# A minibinder against an EthD family reductase

A methionine on one of the target's strands, facing a neighbouring helix, gave this site its greasy centre. The target was an EthD family reductase from Nitriliruptoria, possibly just one domain of it.

Target sequence: MQSERPPDEAAPEGDVMARFVALYPKPDDVEAFDEYYRTTHLPIAKSWPGMTAYTVTRFSATPRGTEAPYYLMAVAEWQTDEEMAAALRSDAGVASARDAKMMASQFGVTPTMMLGDVF

Starting binder, 93 residues: SVYLSEEAREILSEIGFLVRPDGTFILPFPNGFEFEFTLRNTREFVEDYIELKEERPDSNRPEVRERIRELRELLAELSRAEEEEERRRRLRQ

Modelled complex:
């Protein structure tokens, strides 16, 4: 369905959805981290230009019920790689990186970051 | 290009920055991910970092007070560099 040809002409396919993923290990004080993330970091991240979606997942366990290797995942989406790259270079992208280092200072956790696209 | 003393470059490195020869400030993250900071962004980072250090319960310890003093000297150098960069930009116009 998603890959069906357009009705009038074939346009060059570009990346439809670009993704930025940040994975945070579990902090010692999850309550303080969650409060800070929700009230301080999230508003900064939601200000990224051109972003079409931003979702945050907290992990509780592996499928076997053991501790998950990460505590929190943030996924930001754009329509193209170019828009994502511009957002990461923007003042909002830089402010997000700055705040991630402030979280490292306060809570002892630093995100692992990856770029991707919709396959 | 931005001039910073050897002492300022050491402090920037200790708080996690890389300064490239072309004067680009880089804030690295795990797995090789990096963000490029302008001189202004870097000054703002150092301001926030000082504020966090000053708010710590141990901020009165001599080693923390000395660290804050070093960070304020770095902040002064970054501020002067930012003023010089702005002056050069206006003269080119």

Every structure and outcome here was predicted by a model, and none was measured. Each variant was built on the best design so far, the reference, and compared with it.

## The binder's second helix and its strands

We begin with F45V. Binder Phe45, in the second helix, had rested on target Arg98, Lys101 and Met102. The variant came out far behind in the prediction. Valine reached only Arg98, and was probably too short to cover the hydrocarbon stretches of those long side chains.

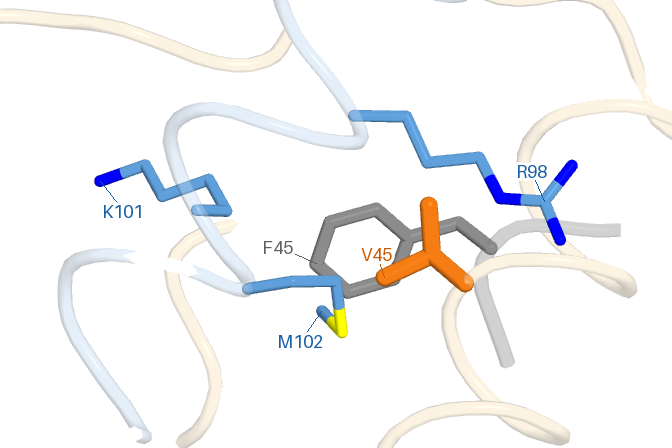
F45V beside target Arg98, Lys101 and Met102, with the old side chain gray, the new one orange and target residues blue. In every panel, a dashed line is a polar contact in that particular model; some don't hold up in repeat predictions, and the text doesn't count them.

Next came L27K with D48L. Binder Leu27, on the second strand, had touched target Lys101, while helical Asp48 had formed a salt bridge with target Arg98 and touched Met102. The predicted effect was strongly negative, and no reliable binding arrangement emerged. Putting lysine near lysine could have hurt, as could removing the salt bridge.

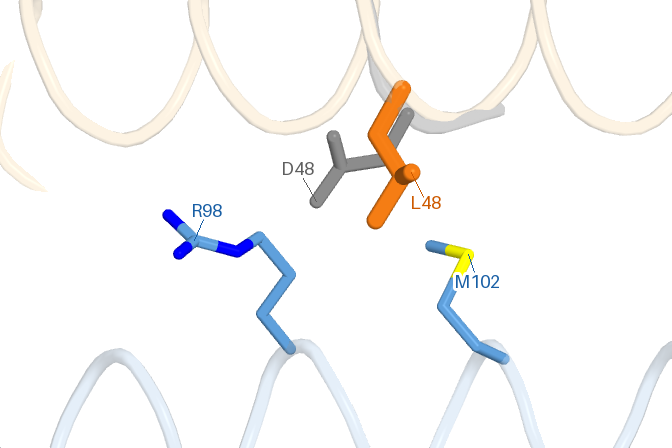
D48L, laid onto the reference pose, with target Arg98 and Met102.

F35Y was paired with E44K. Binder Phe35, on the third strand, had nestled against target Leu88, Gly93, Ala97 and Met113, and Glu44 had bridged to target Arg98. This variant came out behind in the prediction. The tyrosine hydrogen-bonded to the target's Gly93 backbone but left Leu88 and Met113, and the lysine merely lay against Arg98. Either loss might explain it.

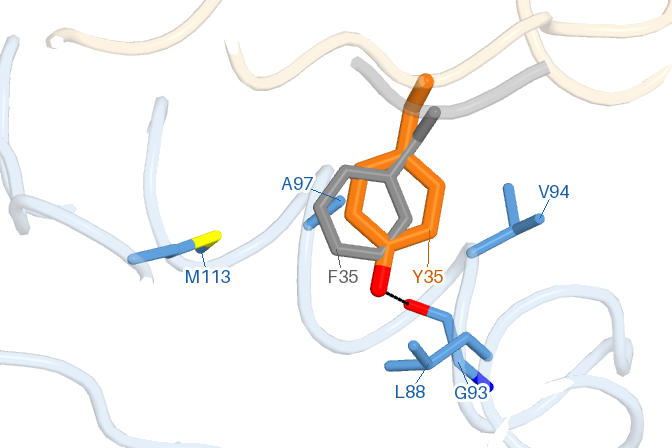
F35Y among target Leu88, Gly93, Val94, Ala97 and Met113.

Another variant combined F29Y, F35A, E36D and R40I. Binder Phe29, on the second strand, had sat among target Ala97, Ala100, Lys101, Thr110, Pro111 and Met113, a residue Phe35 also touched. Binder Glu36 had grazed target Val94, and Arg40 had bridged to target Asp91. The prediction put it far behind, without a dependable pose. Lost packing and lost charge pairing were plausible, inseparable causes.

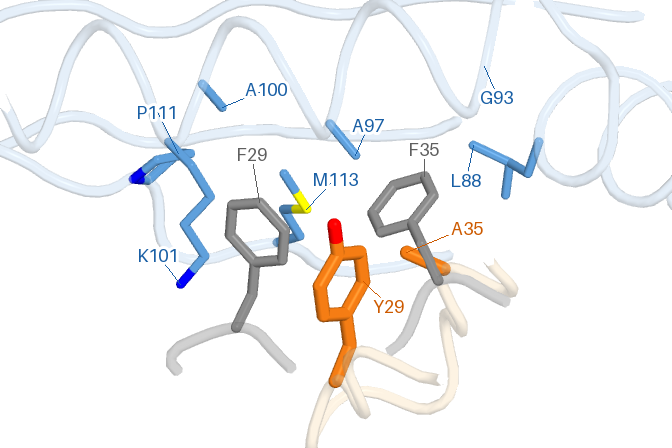
F29Y and F35A on the reference pose, near target Leu88, Ala97, Lys101 and Met113.

F33Y added a hydroxyl to a third-strand ring that had lain on target Phe20, Met113 and Leu115. Its predicted effect was negative. Tyrosine only brushed target Leu88, Met113 and Leu115, suggesting that this nonpolar patch accommodated a polar tip poorly.

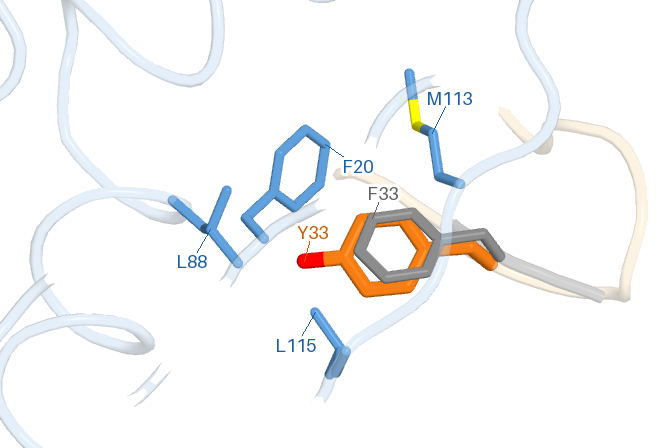
F33Y with target Phe20, Leu88, Met113 and Leu115.

L27F, F29M, F33Y and F37L then arrived together. Binder Leu27, Phe29 and Phe33 had covered the target from Lys101 across to Leu115, and third-strand Phe37 had touched target Val94, Ala97 and Arg98. The variant fell far behind in the prediction and found no trustworthy pose. Reshaping so much hydrophobic surface probably spoiled the fit.

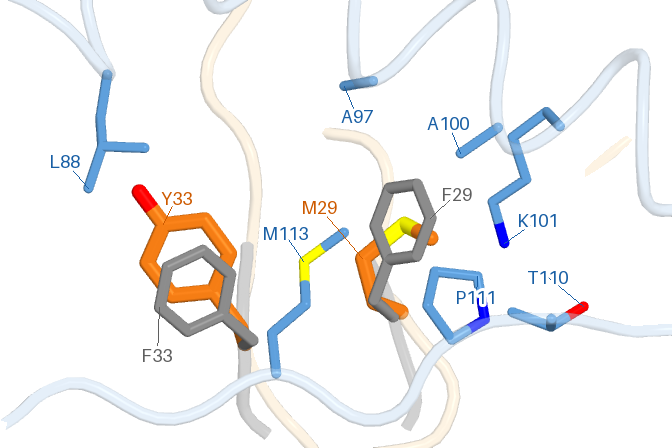
F29M and F33Y on the reference pose, near target Leu88, Ala97, Lys101 and Met113.

## Around target Asp91 and Val94

F37Y and N41H changed binder Phe37, on target Val94, Ala97 and Arg98, and helical Asn41, which had touched Val94. The pair came out ahead in the prediction and became the reference. Tyrosine hydrogen-bonded to the target backbone at Val94 and Arg98, while histidine kept the Val94 contact and hydrogen-bonded to target Asp91. The added polar contacts may have helped, though neither substitution was tested alone.

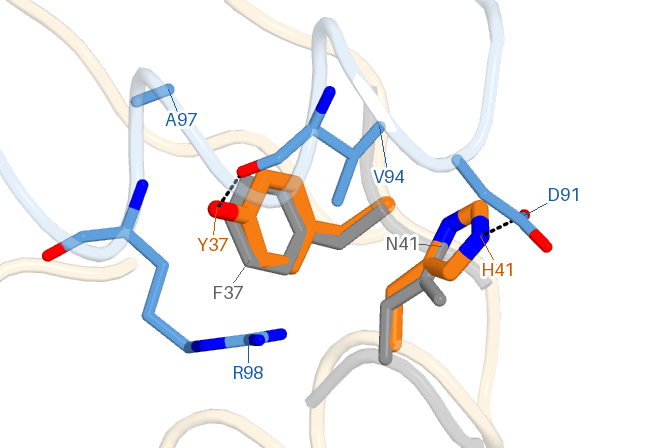
F37Y and N41H with target Asp91, Val94, Ala97 and Arg98.

I15L, T24I, N31G and Y37F followed. Binder Ile15 and Thr24 had made no lasting target contact, loop residue Asn31 had skimmed target Thr112, and Tyr37 had made those backbone hydrogen bonds. The predicted effect was positive, and all were carried forward. Phe37 again lay on target Val94, Ala97 and Arg98, while the other new residues made no steady contact. The contacts did not explain the gain, but the tyrosine's hydrogen bonds were evidently dispensable.

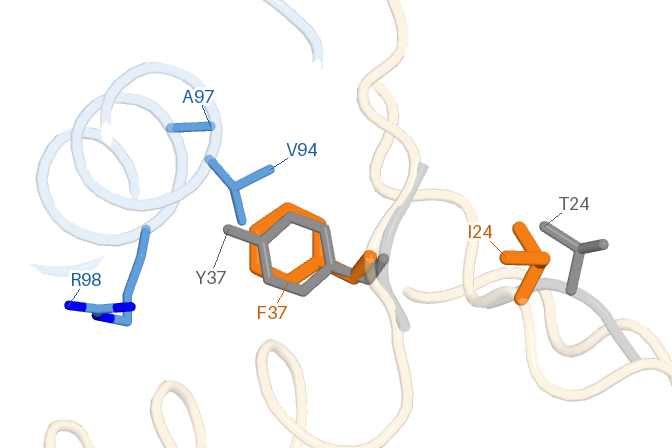
Y37F and T24I, shown with target Val94, Ala97 and Arg98.

## Between the target's helix and strand

F29Y with F45Y put hydroxyls on binder Phe29, lodged between target Ala97, Lys101 and Met113, and on Phe45, over target Arg98, Lys101 and Met102. In the prediction, this came out far behind. Both rings kept their partners, and Tyr29 hydrogen-bonded to the target's Ala97 backbone. However, binder Pro28 lost its backbone hydrogen bond to target Lys101, and binder Phe35 left target Leu88. The hydroxyls may have been costly to bury, but the contacts hardly explained so large a drop.

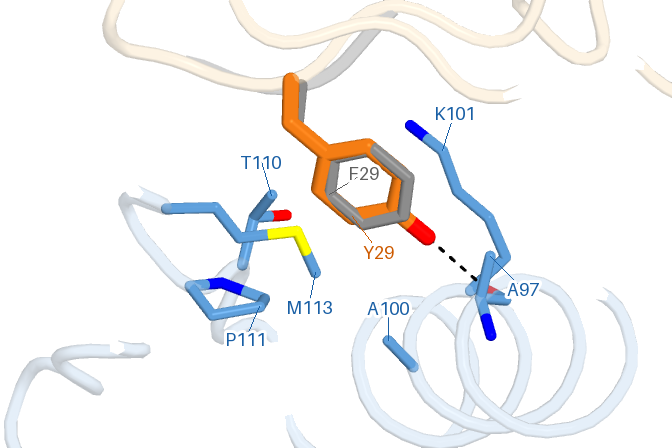
F29Y among target Ala97, Ala100, Lys101, Thr110, Pro111 and Met113.

F33V shrank the binder side chain that had covered target Phe20, Met113 and Leu115. It came out ahead in the prediction and became the reference. Valine touched target Met113, Met114 and Leu115. Binder Pro30 gained a contact with target Thr112 and a backbone-to-backbone hydrogen bond with Met113, although the Pro28 bond was lost. A compact nonpolar residue probably let the loop settle closer to the target strand.

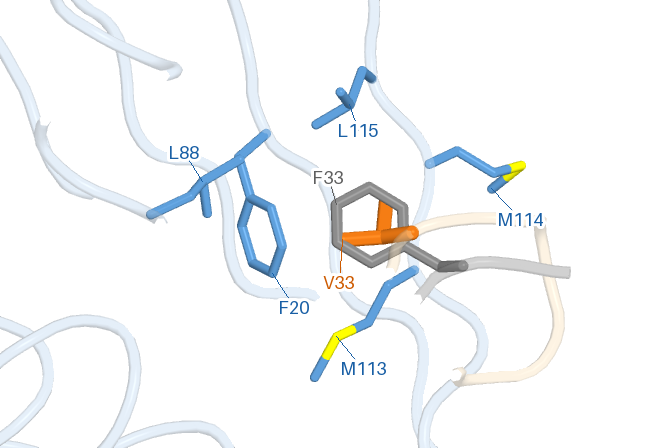
F33V with target Phe20, Leu88, Met113, Met114 and Leu115.

F29P replaced the binder ring that had reached from target Ala97 to Met113. The predicted effect was severely negative, with no convincing pose. Proline presumably left that space unfilled and, lacking a backbone NH, may have disturbed the strand.

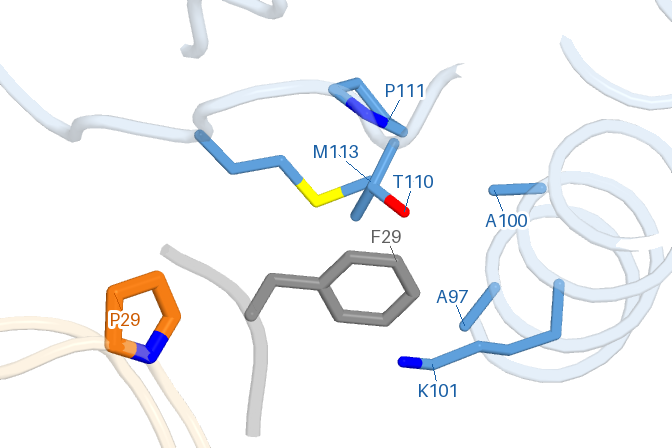
F29P on the reference pose, with target Ala97, Lys101, Pro111 and Met113.

P30V, H41W, E44R and F45Q were made together. Binder Pro30 had lain along target Thr110, Thr112 and Met113; His41 had engaged target Asp91 and Val94; Glu44 had bridged to target Arg98; and Phe45 had covered target Arg98, Lys101 and Met102. The variant trailed badly in the prediction and could not be placed with confidence. Charge reversal beside Arg98 and removal of the ring at 45 were among the likely causes.

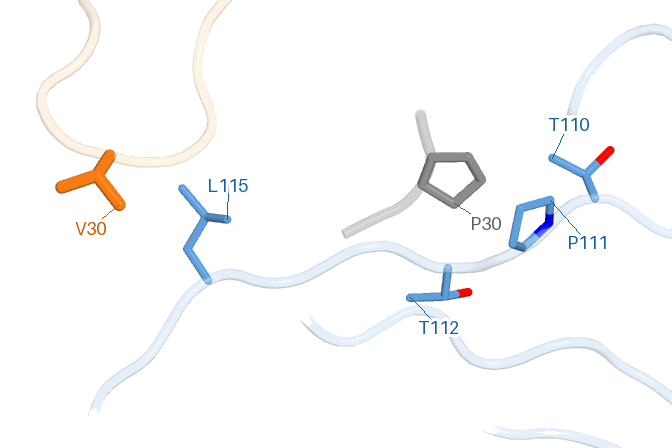
P30V on the reference pose, near target Thr110, Pro111, Thr112 and Leu115.

F29L and H41M altered binder Phe29, between the target's helix and strand, and His41, hydrogen-bonded to target Asp91. Their predicted effect was strongly negative, and the pose was uncertain. Leucine may have filled the space less well than a flat ring, and methionine could not supply that hydrogen bond.

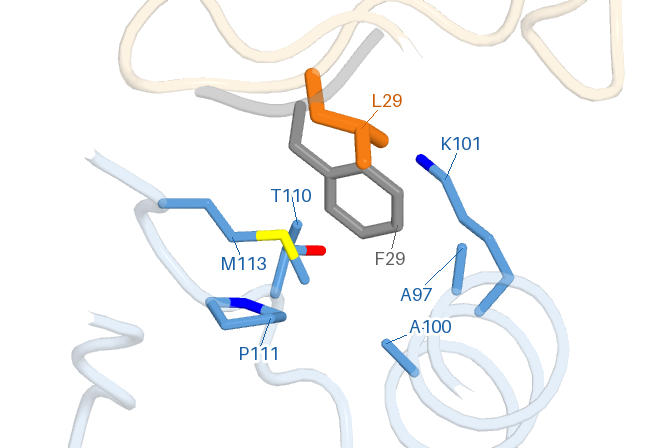
F29L on the reference pose, with target Ala97, Lys101, Pro111 and Met113.

## The binder's loops and the patch at target Met102

G31N, H41D, Y49K and R56A made up another variant. Binder Gly31 had grazed target Thr112 through Met114, His41 had bonded to target Asp91, Tyr49 had rested on target Met102, and Arg56 had brushed target Ser105. It came out far behind in the prediction, lacking a credible pose. Aspartate facing Asp91 was one suspect, and lysine on a greasy patch another.

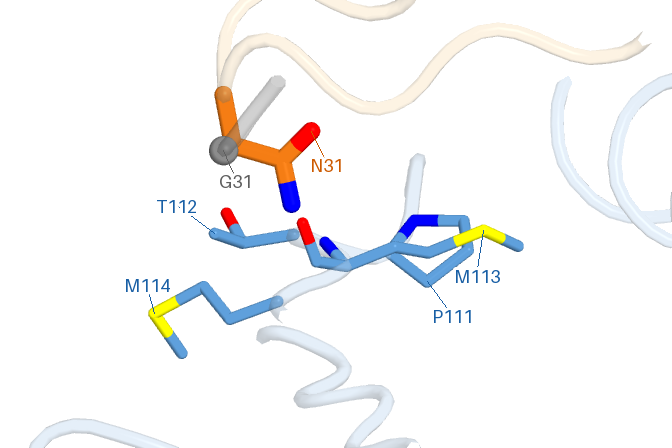
G31N on the reference pose, beside target Pro111, Thr112, Met113 and Met114.

P30K changed the binder proline that had touched target Thr110 and Thr112 and bonded to the Met113 backbone. The predicted effect was heavily negative, with no settled pose. Proline's rigidity probably shaped this loop, and a long, charged lysine may also have crowded the target.

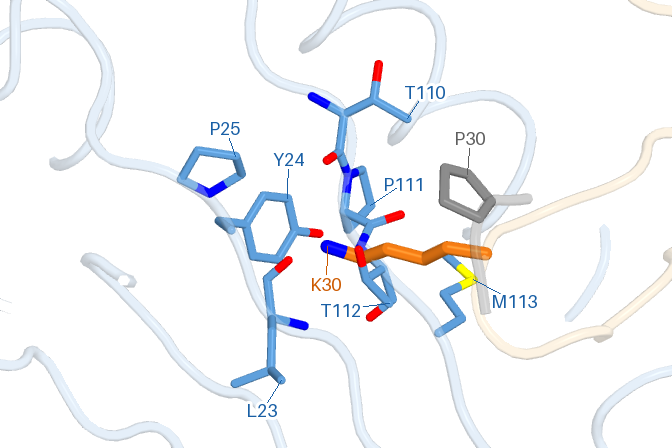
P30K on the reference pose, near target Tyr24, Thr110, Thr112 and Met113.

Y49H changed the binder's helical tyrosine resting on target Met102. The prediction placed it behind. Histidine still touched Met102, but binder Leu52 no longer did, so the smaller, more polar ring probably supported this patch less well.

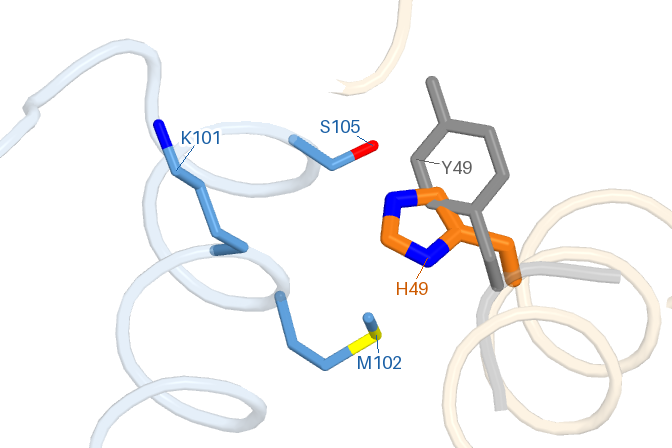
Y49H with target Lys101, Met102 and Ser105.

D48E lengthened a binder acid that had bridged to target Arg98. It came out about level in the prediction, and the reference stayed. Glutamate kept the bridge and touched target Met102, but approached the like-charged target Asp99, perhaps cancelling any benefit.

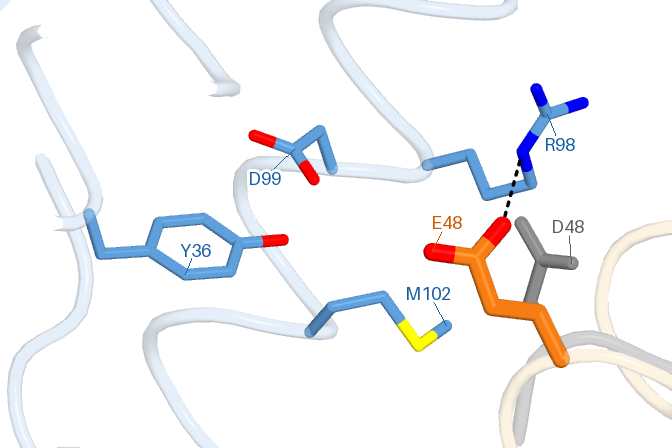
D48E with target Tyr36, Arg98, Asp99 and Met102.

## The whole interface

The best design carried I15L, T24I, N31G, F33V and N41H. It came out far ahead of the start in the prediction, with a confidently modelled interface.

Final binder: SVYLSEEAREILSELGFLVRPDGIFILPFPGGVEFEFTLRHTREFVEDYIELKEERPDSNRPEVRERIRELRELLAELSRAEEEEERRRRLRQ

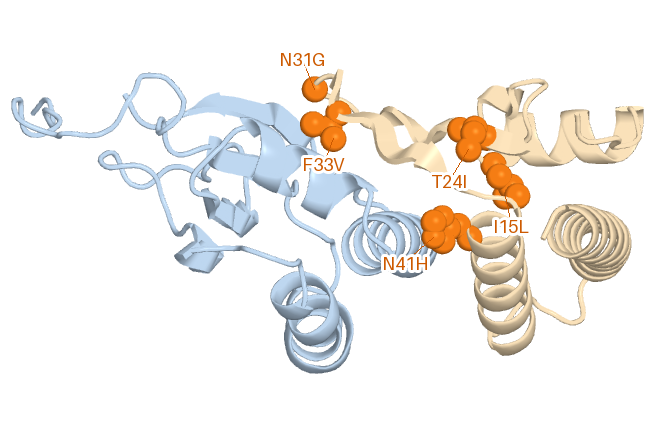
The final complex, with the target pale blue, the binder pale orange and side chains differing from the start as orange spheres.

The predictions favored a hydrophobic core with polar partners at its edge. Binder Phe29, Phe35, Phe37 and Phe45 covered the target's helix from Leu88 to Met102, with Phe29 and Phe35 also reaching Met113. Every variant that altered 29 or 45 fell far behind, though only F29P and F45V were isolated. Along the target strand, the predictions preferred proline at binder position 30 and a compact valine at 33. Over target Met102, they preferred tyrosine to histidine at 49.

At the edge, the favored design offered binder Arg40 and His41 to target Asp91, and acids at 44 and 48 to target Arg98, with either acid serving at 48. The predictions argued against shrinking the rings at 29 and 45, putting lysine at 30 or adding a hydroxyl at 33. Less certainly, because those substitutions came in groups, they discouraged tyrosine at 29, 35 or 45 and like charges facing target Asp91, Arg98 or Lys101.